The target is the gamma subunit of NADH-dependent phenylglyoxylate dehydrogenase from Aromatoleum evansii: MYEVRFHGRGGQGSVMASGMLAAAMVEEGKYAVSIPSFGFERRGAPVVSFLRMSDREIRQLTNIYQPDCIVCVDPTLTKSVDIFAGMKAGGTLVQATHHPLSELALPDCVSTVGLLDAVKIALEIFKRPITNTLMLGAFAKTTGVVSLESLKRALEDSEFRDAGLAQNMTALERGYAEVAVHHIERRAAA

The starting design is an 85-residue minibinder: GAARRREINERLFLGVRQAAAYIADQVRGNPELARQAGKFIHDQMKAEFRRGLRPSTVERLLRFLRERNLDLAEALERVAREDRQ

The predicted pose of the binder on its target:
Amino acid sequence: MYEVRFHGRGGQGSVMASGMLAAAMVEEGKYAVSIPSFGFERRGAPVVSFLRMSDREIRQLTNIYQPDCIVCVDPTLTKSVDIFAGMKAGGTLVQATHHPLSELALPDCVSTVGLLDAVKIALEIFKRPITNTLMLGAFAKTTGVVSLESLKRALEDSEFRDAGLAQNMTALERGYAEVAVHHIERRAAA
Amino acid sequence: GAARRREINERLFLGVRQAAAYIADQVRGNPELARQAGKFIHDQMKAEFRRGLRPSTVERLLRFLRERNLDLAEALERVAREDRQ
Repeated sequence: MYEVRFHGRGGQGSVMASGMLAAAMVEEGKYAVSIPSFGFERRGAPVVSFLRMSDREIRQLTNIYQPDCIVCVDPTLTKSVDIFAGMKAGGTLVQATHHPLSELALPDCVSTVGLLDAVKIALEIFKRPITNTLMLGAFAKTTGVVSLESLKRALEDSEFRDAGLAQNMTALERGYAEVAVHHIERRAAA
Repeated sequence: GAARRREINERLFLGVRQAAAYIADQVRGNPELARQAGKFIHDQMKAEFRRGLRPSTVERLLRFLRERNLDLAEALERVAREDRQ
């Protein structure tokens, strides 16, 4: 079982990102269940979505209490939201940010970090800060849970197949290629 | 091809139905939360399903939901109808 919690704001496509990932996982022969966030429909408000993935049929649908991975598609959320709440020890963070690792305050439970200046790249590709597809590429590289090829196939069959496919394909590829992956070395506990 | 997409969409539907059953329990007795949940379920289906969300797929989920939570079924039906317009 691999559990991902997506953090974003309304209108930033966190539901699209989790849905695309679910489609890609099913294409790889796995099972996926997405639970959309509740209570946040206004644009700009913090949004949480949950995705569970497994090699076997998923029977337990309780809330994700201890995610293996946090994907934060918005660089501004960490000031107002504890995105790390309940995260498992040895977990992975995939974060949209222009800040280097040395400037981030990360809890001890984070062992792997994928950092991408997704807003800057989104402005280069789309002329708008559309980061969701970039962050899916970054997720694939950082975690290895899903292949870039499966994400490309999911994208080809998505709502973008009629418009915006080339830009989103570029975004997916750049997110994968340009994410900076860090494995955090910590002093051994006594 | 089309046969492969149908297989993927069938497994996706199973996951959506499991999520919808969970959601139906969580929003029971709360019509406003059921309305919000109906919109979220519809948005998730649009994001997940290969080559778009067909009206027949929505109707299939509605038949399931009508047996579990009528407020949620009505909310999903309303959002789906509005989207087709």

The site on the target spans a helix carrying Ala22 and Val26, a strand from Tyr31 to Ile35, and loops around Phe38, Leu61 and Asp157. The binder meets it with two helices and the loop that follows them. All structures and binding outcomes here come from computation, not from measurement.

## Trial 1

Q: Binder Gly15 grazes target Ala32 and Val33, while binder Leu33 rests on target Phe38. What does Gly15Phe/Leu33Tyr do?

A: Predicted affinity decreases sharply, so the starting design remains the current lead. The variant cannot be placed reliably on the target. A ring at position 15 may not fit against the strand, though neither edit is tested alone.

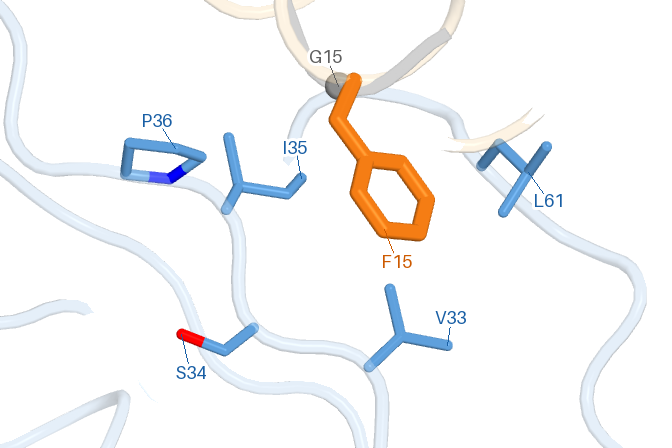
Gly15Phe near target Val33 to Pro36 and Leu61, with the old binder overlaid on the new pose (old side chain gray, new orange, target blue). The close-ups each come from a single predicted structure, whose polar contacts are dashed; the discussion ignores those that don't recur across predictions.

## Trial 2

Q: Binder Gln44 touches target Val15 and hydrogen-bonds to Ser18 and Ser34. How does Gly15Met/Gln44Leu fare, which also replaces the glycine beside the target strand?

A: It is predicted to bind far worse, with no dependable pose, and is dropped. Both large replacements for Gly15 accompany steep losses, suggesting that the first helix has little clearance there.

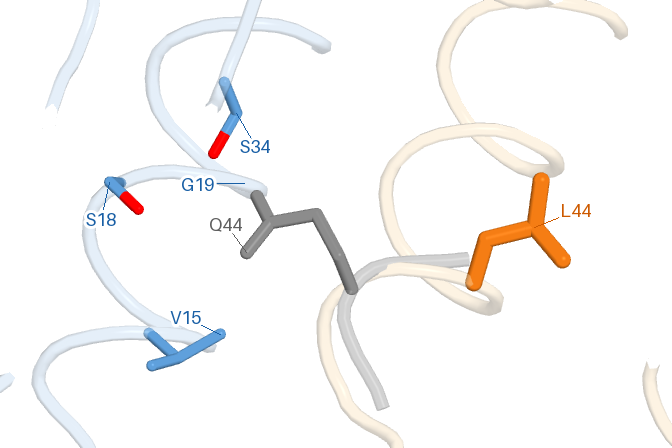
Gln44Leu beside target Val15, Ser18, Gly19 and Ser34.

## Trial 3

Q: Binder Phe40 lies against target Pro36, and binder Arg50 reaches target Ala23, Ala154 and Asp157. What follows from Phe40Asn/Arg50Ser?

A: Predicted affinity is about the same, and the current lead stays. Binder Asn40 touches target Val15 and Pro36 and hydrogen-bonds to the Ser37 backbone, while binder Ser50 still meets target Asp157. The new contacts may offset those lost.

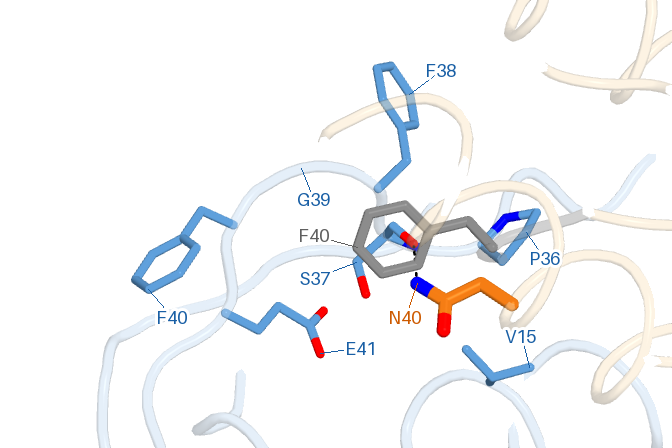
Phe40Asn with target Val15 and the loop from Pro36 to Glu41.

## Trial 4

Q: Binder Gln18 hydrogen-bonds to the backbone of target Ile58, and binder Gly52 only skims target Asp157 and Arg161. What is the effect of Gln18Leu/Gly52His?

A: Predicted affinity increases, and this variant becomes the current lead. Binder Leu18 nestles against target Ile58, Arg59 and Leu61, while binder His52 hydrogen-bonds to target Asp157. Leucine plausibly suits that largely nonpolar patch and histidine the carboxylate, but their contributions cannot be separated.

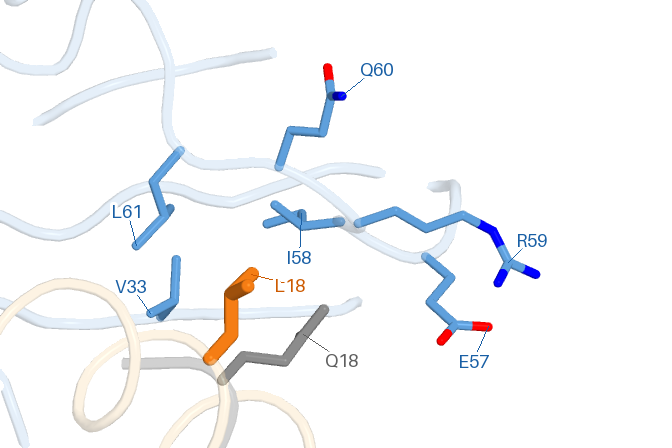
Gln18Leu with target Val33 and Glu57 to Leu61.

## Trial 5

Q: In the second helix, binder Asp43 brushes target Val15, and binder Gln44 hydrogen-bonds to target Ser34. What happens with Asp43Val/Gln44Leu?

A: The variant is predicted to bind much worse and is set aside. It has no trustworthy pose, so contacts cannot explain the loss.

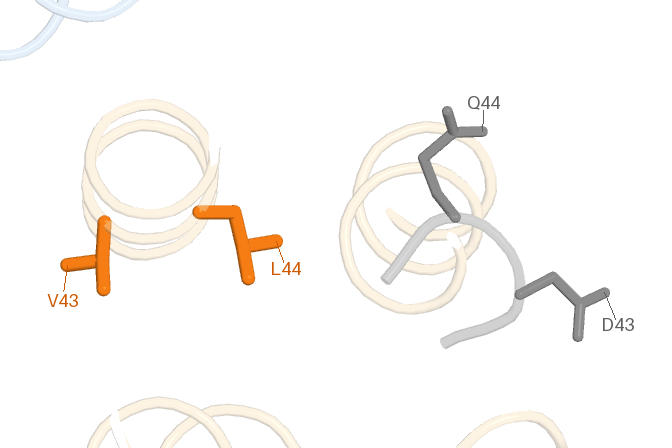
Asp43Val/Gln44Leu, with the old binder overlaid on the new pose.

## Trial 6

Q: Binder Gln44 and His52 hydrogen-bond to target Ser34 and Asp157, respectively. How does Gln44Leu/His52Tyr compare with the current lead?

A: Predicted affinity hardly moves, and the edits are not kept. Both hydrogen bonds disappear, but binder Leu44 lies against target Val15 and Ser34, and binder Tyr52 against target Asp157. Packing may compensate, and leucine at position 44 is evidently tolerable in this setting.

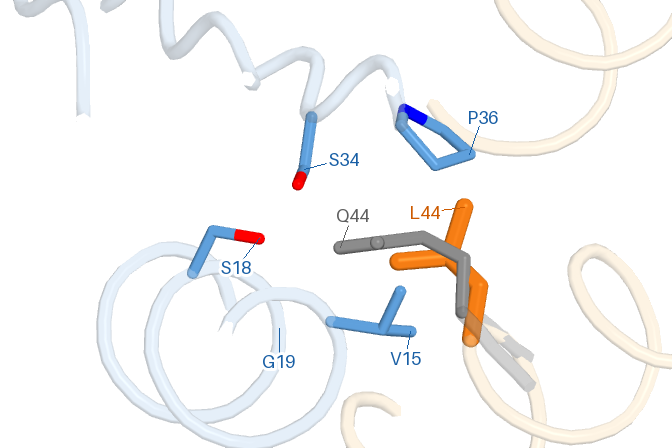
Gln44Leu among target Val15, Ser18, Gly19, Ser34 and Pro36.

## Trial 7

Q: Binder Arg4 hydrogen-bonds to the backbone of target Glu27, and binder Arg51 forms a salt bridge and a backbone hydrogen bond with target Asp157. What comes of Arg4Thr/Arg51His?

A: This pair is predicted to bind worse, leaving the current lead in place. Binder Thr4 makes no lasting contact, and binder His51 keeps the backbone bond but loses the salt bridge. Arginine's reach and charge probably matter at one or both positions.

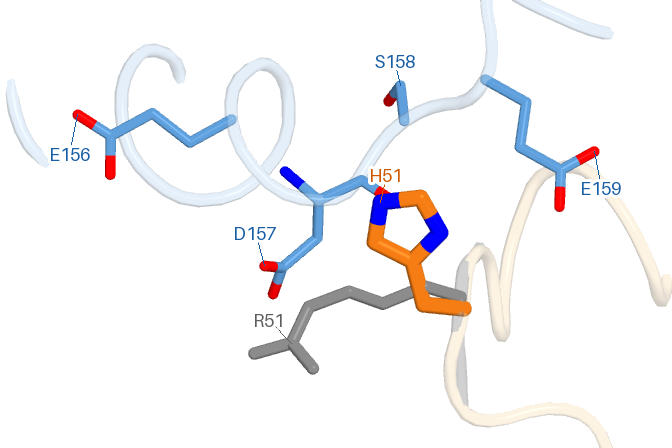
Arg51His beside target Glu156 to Glu159.

## Trial 8

Q: Binder Ala19 lightly contacts target Val33, Ser34, Ile35 and Leu61, while binder Arg50 now forms salt bridges with target Glu27 and Asp157. What does Ala19His/Arg50His do?

A: Predicted affinity decreases greatly, and neither edit is kept. No reliable pose emerges. Position 19 sits one helical turn from binder Gly15, so a ring could crowd the same target strand, although removing the arginine may contribute.

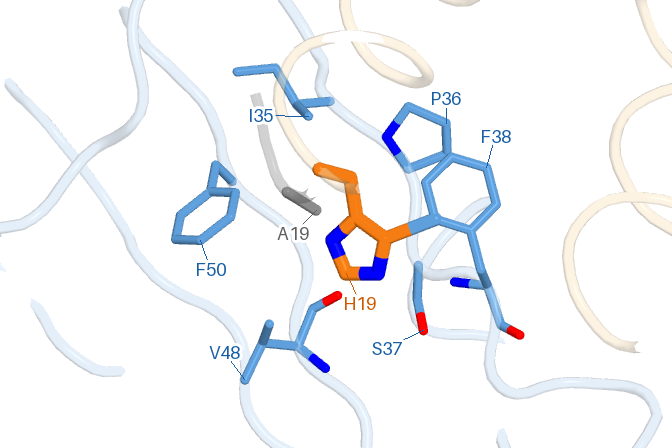
Ala19His near target Ile35 to Phe38, Val48 and Phe50, with the old binder overlaid on the new pose.

## Trial 9

Q: Binder Gln44 bonds to target Ser34, and binder Arg50, besides its salt bridges, leans on target Ala23, Ala154 and Ser158. How does Gln44Leu/Arg50Gly fare?

A: It is predicted to bind slightly better and becomes the current lead. Binder Leu44 stays against target Ser34, while binder Gly50 scarcely reaches target Asp157 and Ser158. Elsewhere, binder Phe40 gains contact with target Phe38. The contacts do not readily explain the gain, but Arg50 appears dispensable.

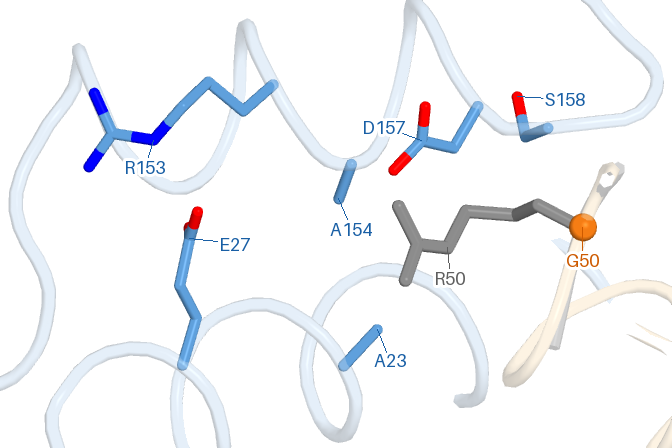
Arg50Gly with target Ala23, Glu27, Ala154, Asp157 and Ser158.

## Trial 10

Q: Binder Phe40 now rests on target Phe38, and binder Asp43 still just brushes target Val15. What follows from Phe40Ala/Asp43Val?

A: Predicted affinity probably decreases, so the current lead stands. Binder Ala40 touches target Pro36, and binder Val43 meets target Val15. Losing the aromatic ring may cost more than the valine supplies.

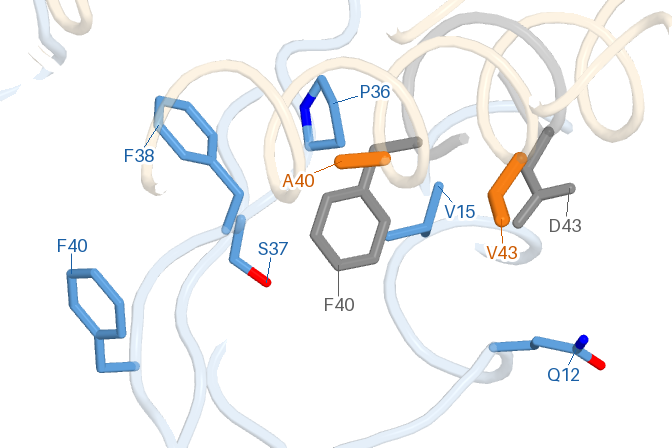
Phe40Ala/Asp43Val near target Gln12, Val15 and Pro36 to Phe38.

## Trial 11

Q: What about Phe40Gln/Asp43Leu, which replaces the same binder residues facing target Phe38 and Val15?

A: This version is predicted to bind far worse and is discarded. Binder Gln40 touches target Pro36 and hydrogen-bonds to Glu41, while binder Leu43 hardly engages target Val15 or Met16. The missing ring may again matter, but asparagine is tolerated at position 40 in trial 3, so the size of this loss is unexplained.

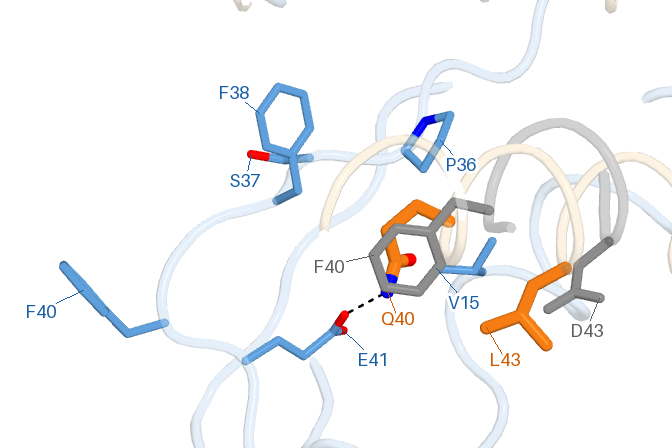
Phe40Gln/Asp43Leu near target Val15, Pro36, Phe38 and Glu41.

## Trial 12

Q: Binder Leu12 sits against target Val26, and binder His52 hydrogen-bonds to target Asp157. What is the effect of Leu12Phe/His52Phe?

A: Predicted affinity decreases steeply, and the current lead is retained. The variant's placement is uncertain. Phenylalanine may be too bulky against the target helix at position 12, and it offers no side-chain hydrogen bond at 52. Since tyrosine is tolerated at 52 in trial 6, Leu12Phe is the likelier cause.

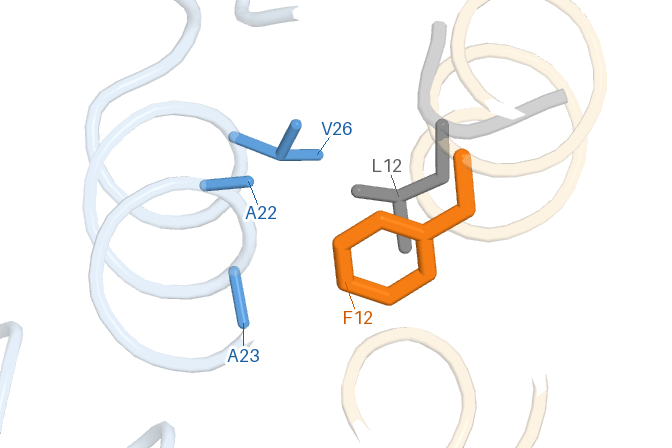
Leu12Phe facing target Ala22, Ala23 and Val26.

## Trial 13

Q: Binder Tyr22 lies against target Ile35 and Leu61, whereas binder Gln26 has no consistent partner. What happens with Tyr22Phe/Gln26Val?

A: The design is predicted to bind worse and is not carried forward. Binder Phe22 keeps both contacts and adds target Ile64. Binder Val26 reaches target Phe38, which binder Phe40 no longer touches. That exchange or the missing tyrosine hydroxyl could be responsible.

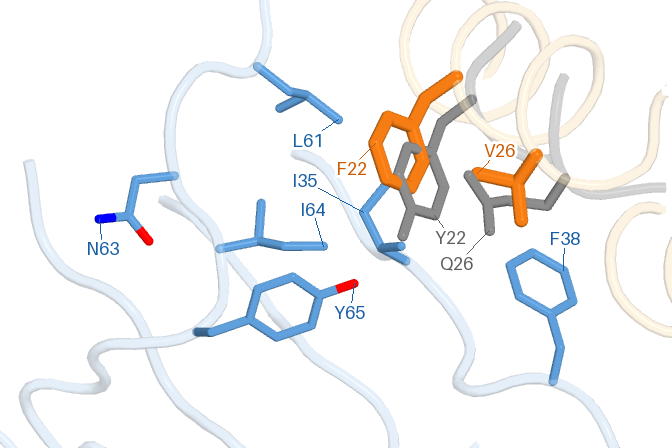
Tyr22Phe/Gln26Val with target Ile35, Phe38, Leu61 and Asn63 to Tyr65.

## Trial 14

Q: Binder Leu14 and Asp43 make only glancing contact with target Glu57 and Val15, respectively. How does Leu14Gln/Asp43Val compare?

A: Predicted affinity increases slightly, making this the current lead. Binder Gln14 remains at the edge of target Glu57, while binder Val43 settles against target Val15. That nonpolar pairing may help, though it is not isolated. Val43 and Leu44 fare poorly together in trial 5, so their effect seems to depend on the surrounding sequence.

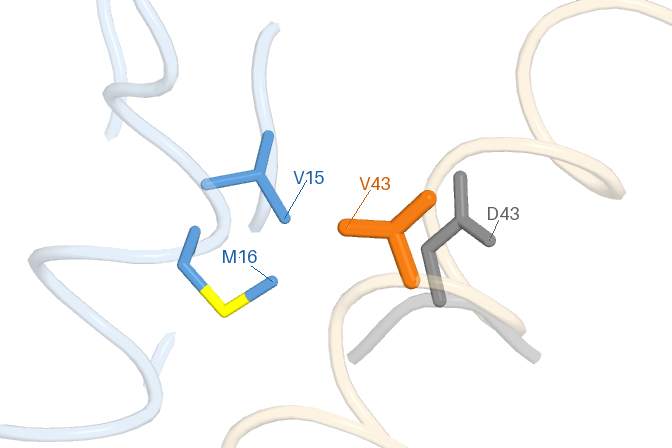
Asp43Val beside target Val15 and Met16.

## What the target wants

The best design overall carries Leu14Gln/Gln18Leu/Asp43Val/Gln44Leu/Arg50Gly/Gly52His and is predicted to bind far better than the start: GAARRREINERLFQGVRLAAAYIADQVRGNPELARQAGKFIHVLMKAEFGRHLRPSTVERLLRFLRERNLDLAEALERVAREDRQ

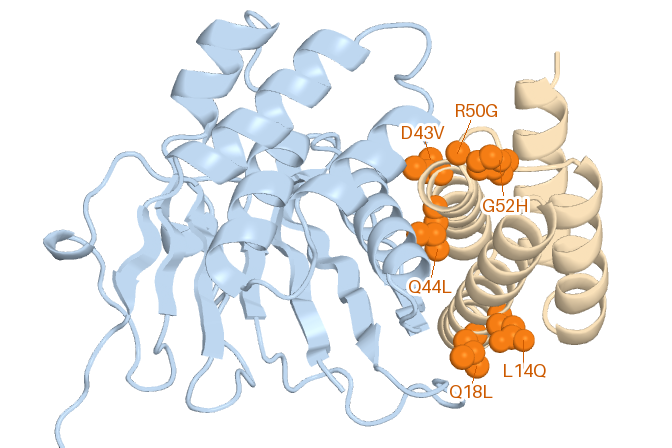
The final complex, with the target pale blue, the binder pale orange and side chains that differ from the start as orange spheres.

Along the binder's first helix, the predictions favor aliphatic residues at 8 and 12 against target Val26, leucine at 18 against target Ile58 and Leu61, and tyrosine at 22, which in the final model touches target Ile35 and hydrogen-bonds to Tyr65. Binder positions 15 and 19 appear best kept small beside the target strand.

On the binder's second helix, they favor nonpolar Phe40, Val43 and Leu44 around target Val15, with glycine in the loop at 50. Polar contacts complete the interface: binder Arg4 and Arg11 bond to the target backbone around Glu27 to Lys30, while binder Arg51 and His52 give target Asp157 a salt bridge and hydrogen bonds.

The predictions disfavor bulky residues at binder positions 15 and 19, a ring at 12, shortening Arg4 and Arg51 together, and Tyr22Phe/Gln26Val. Replacing binder Phe40 looks risky once Leu44 and Gly50 are present. Because every trial pairs two edits, each preference for a single position remains an inference.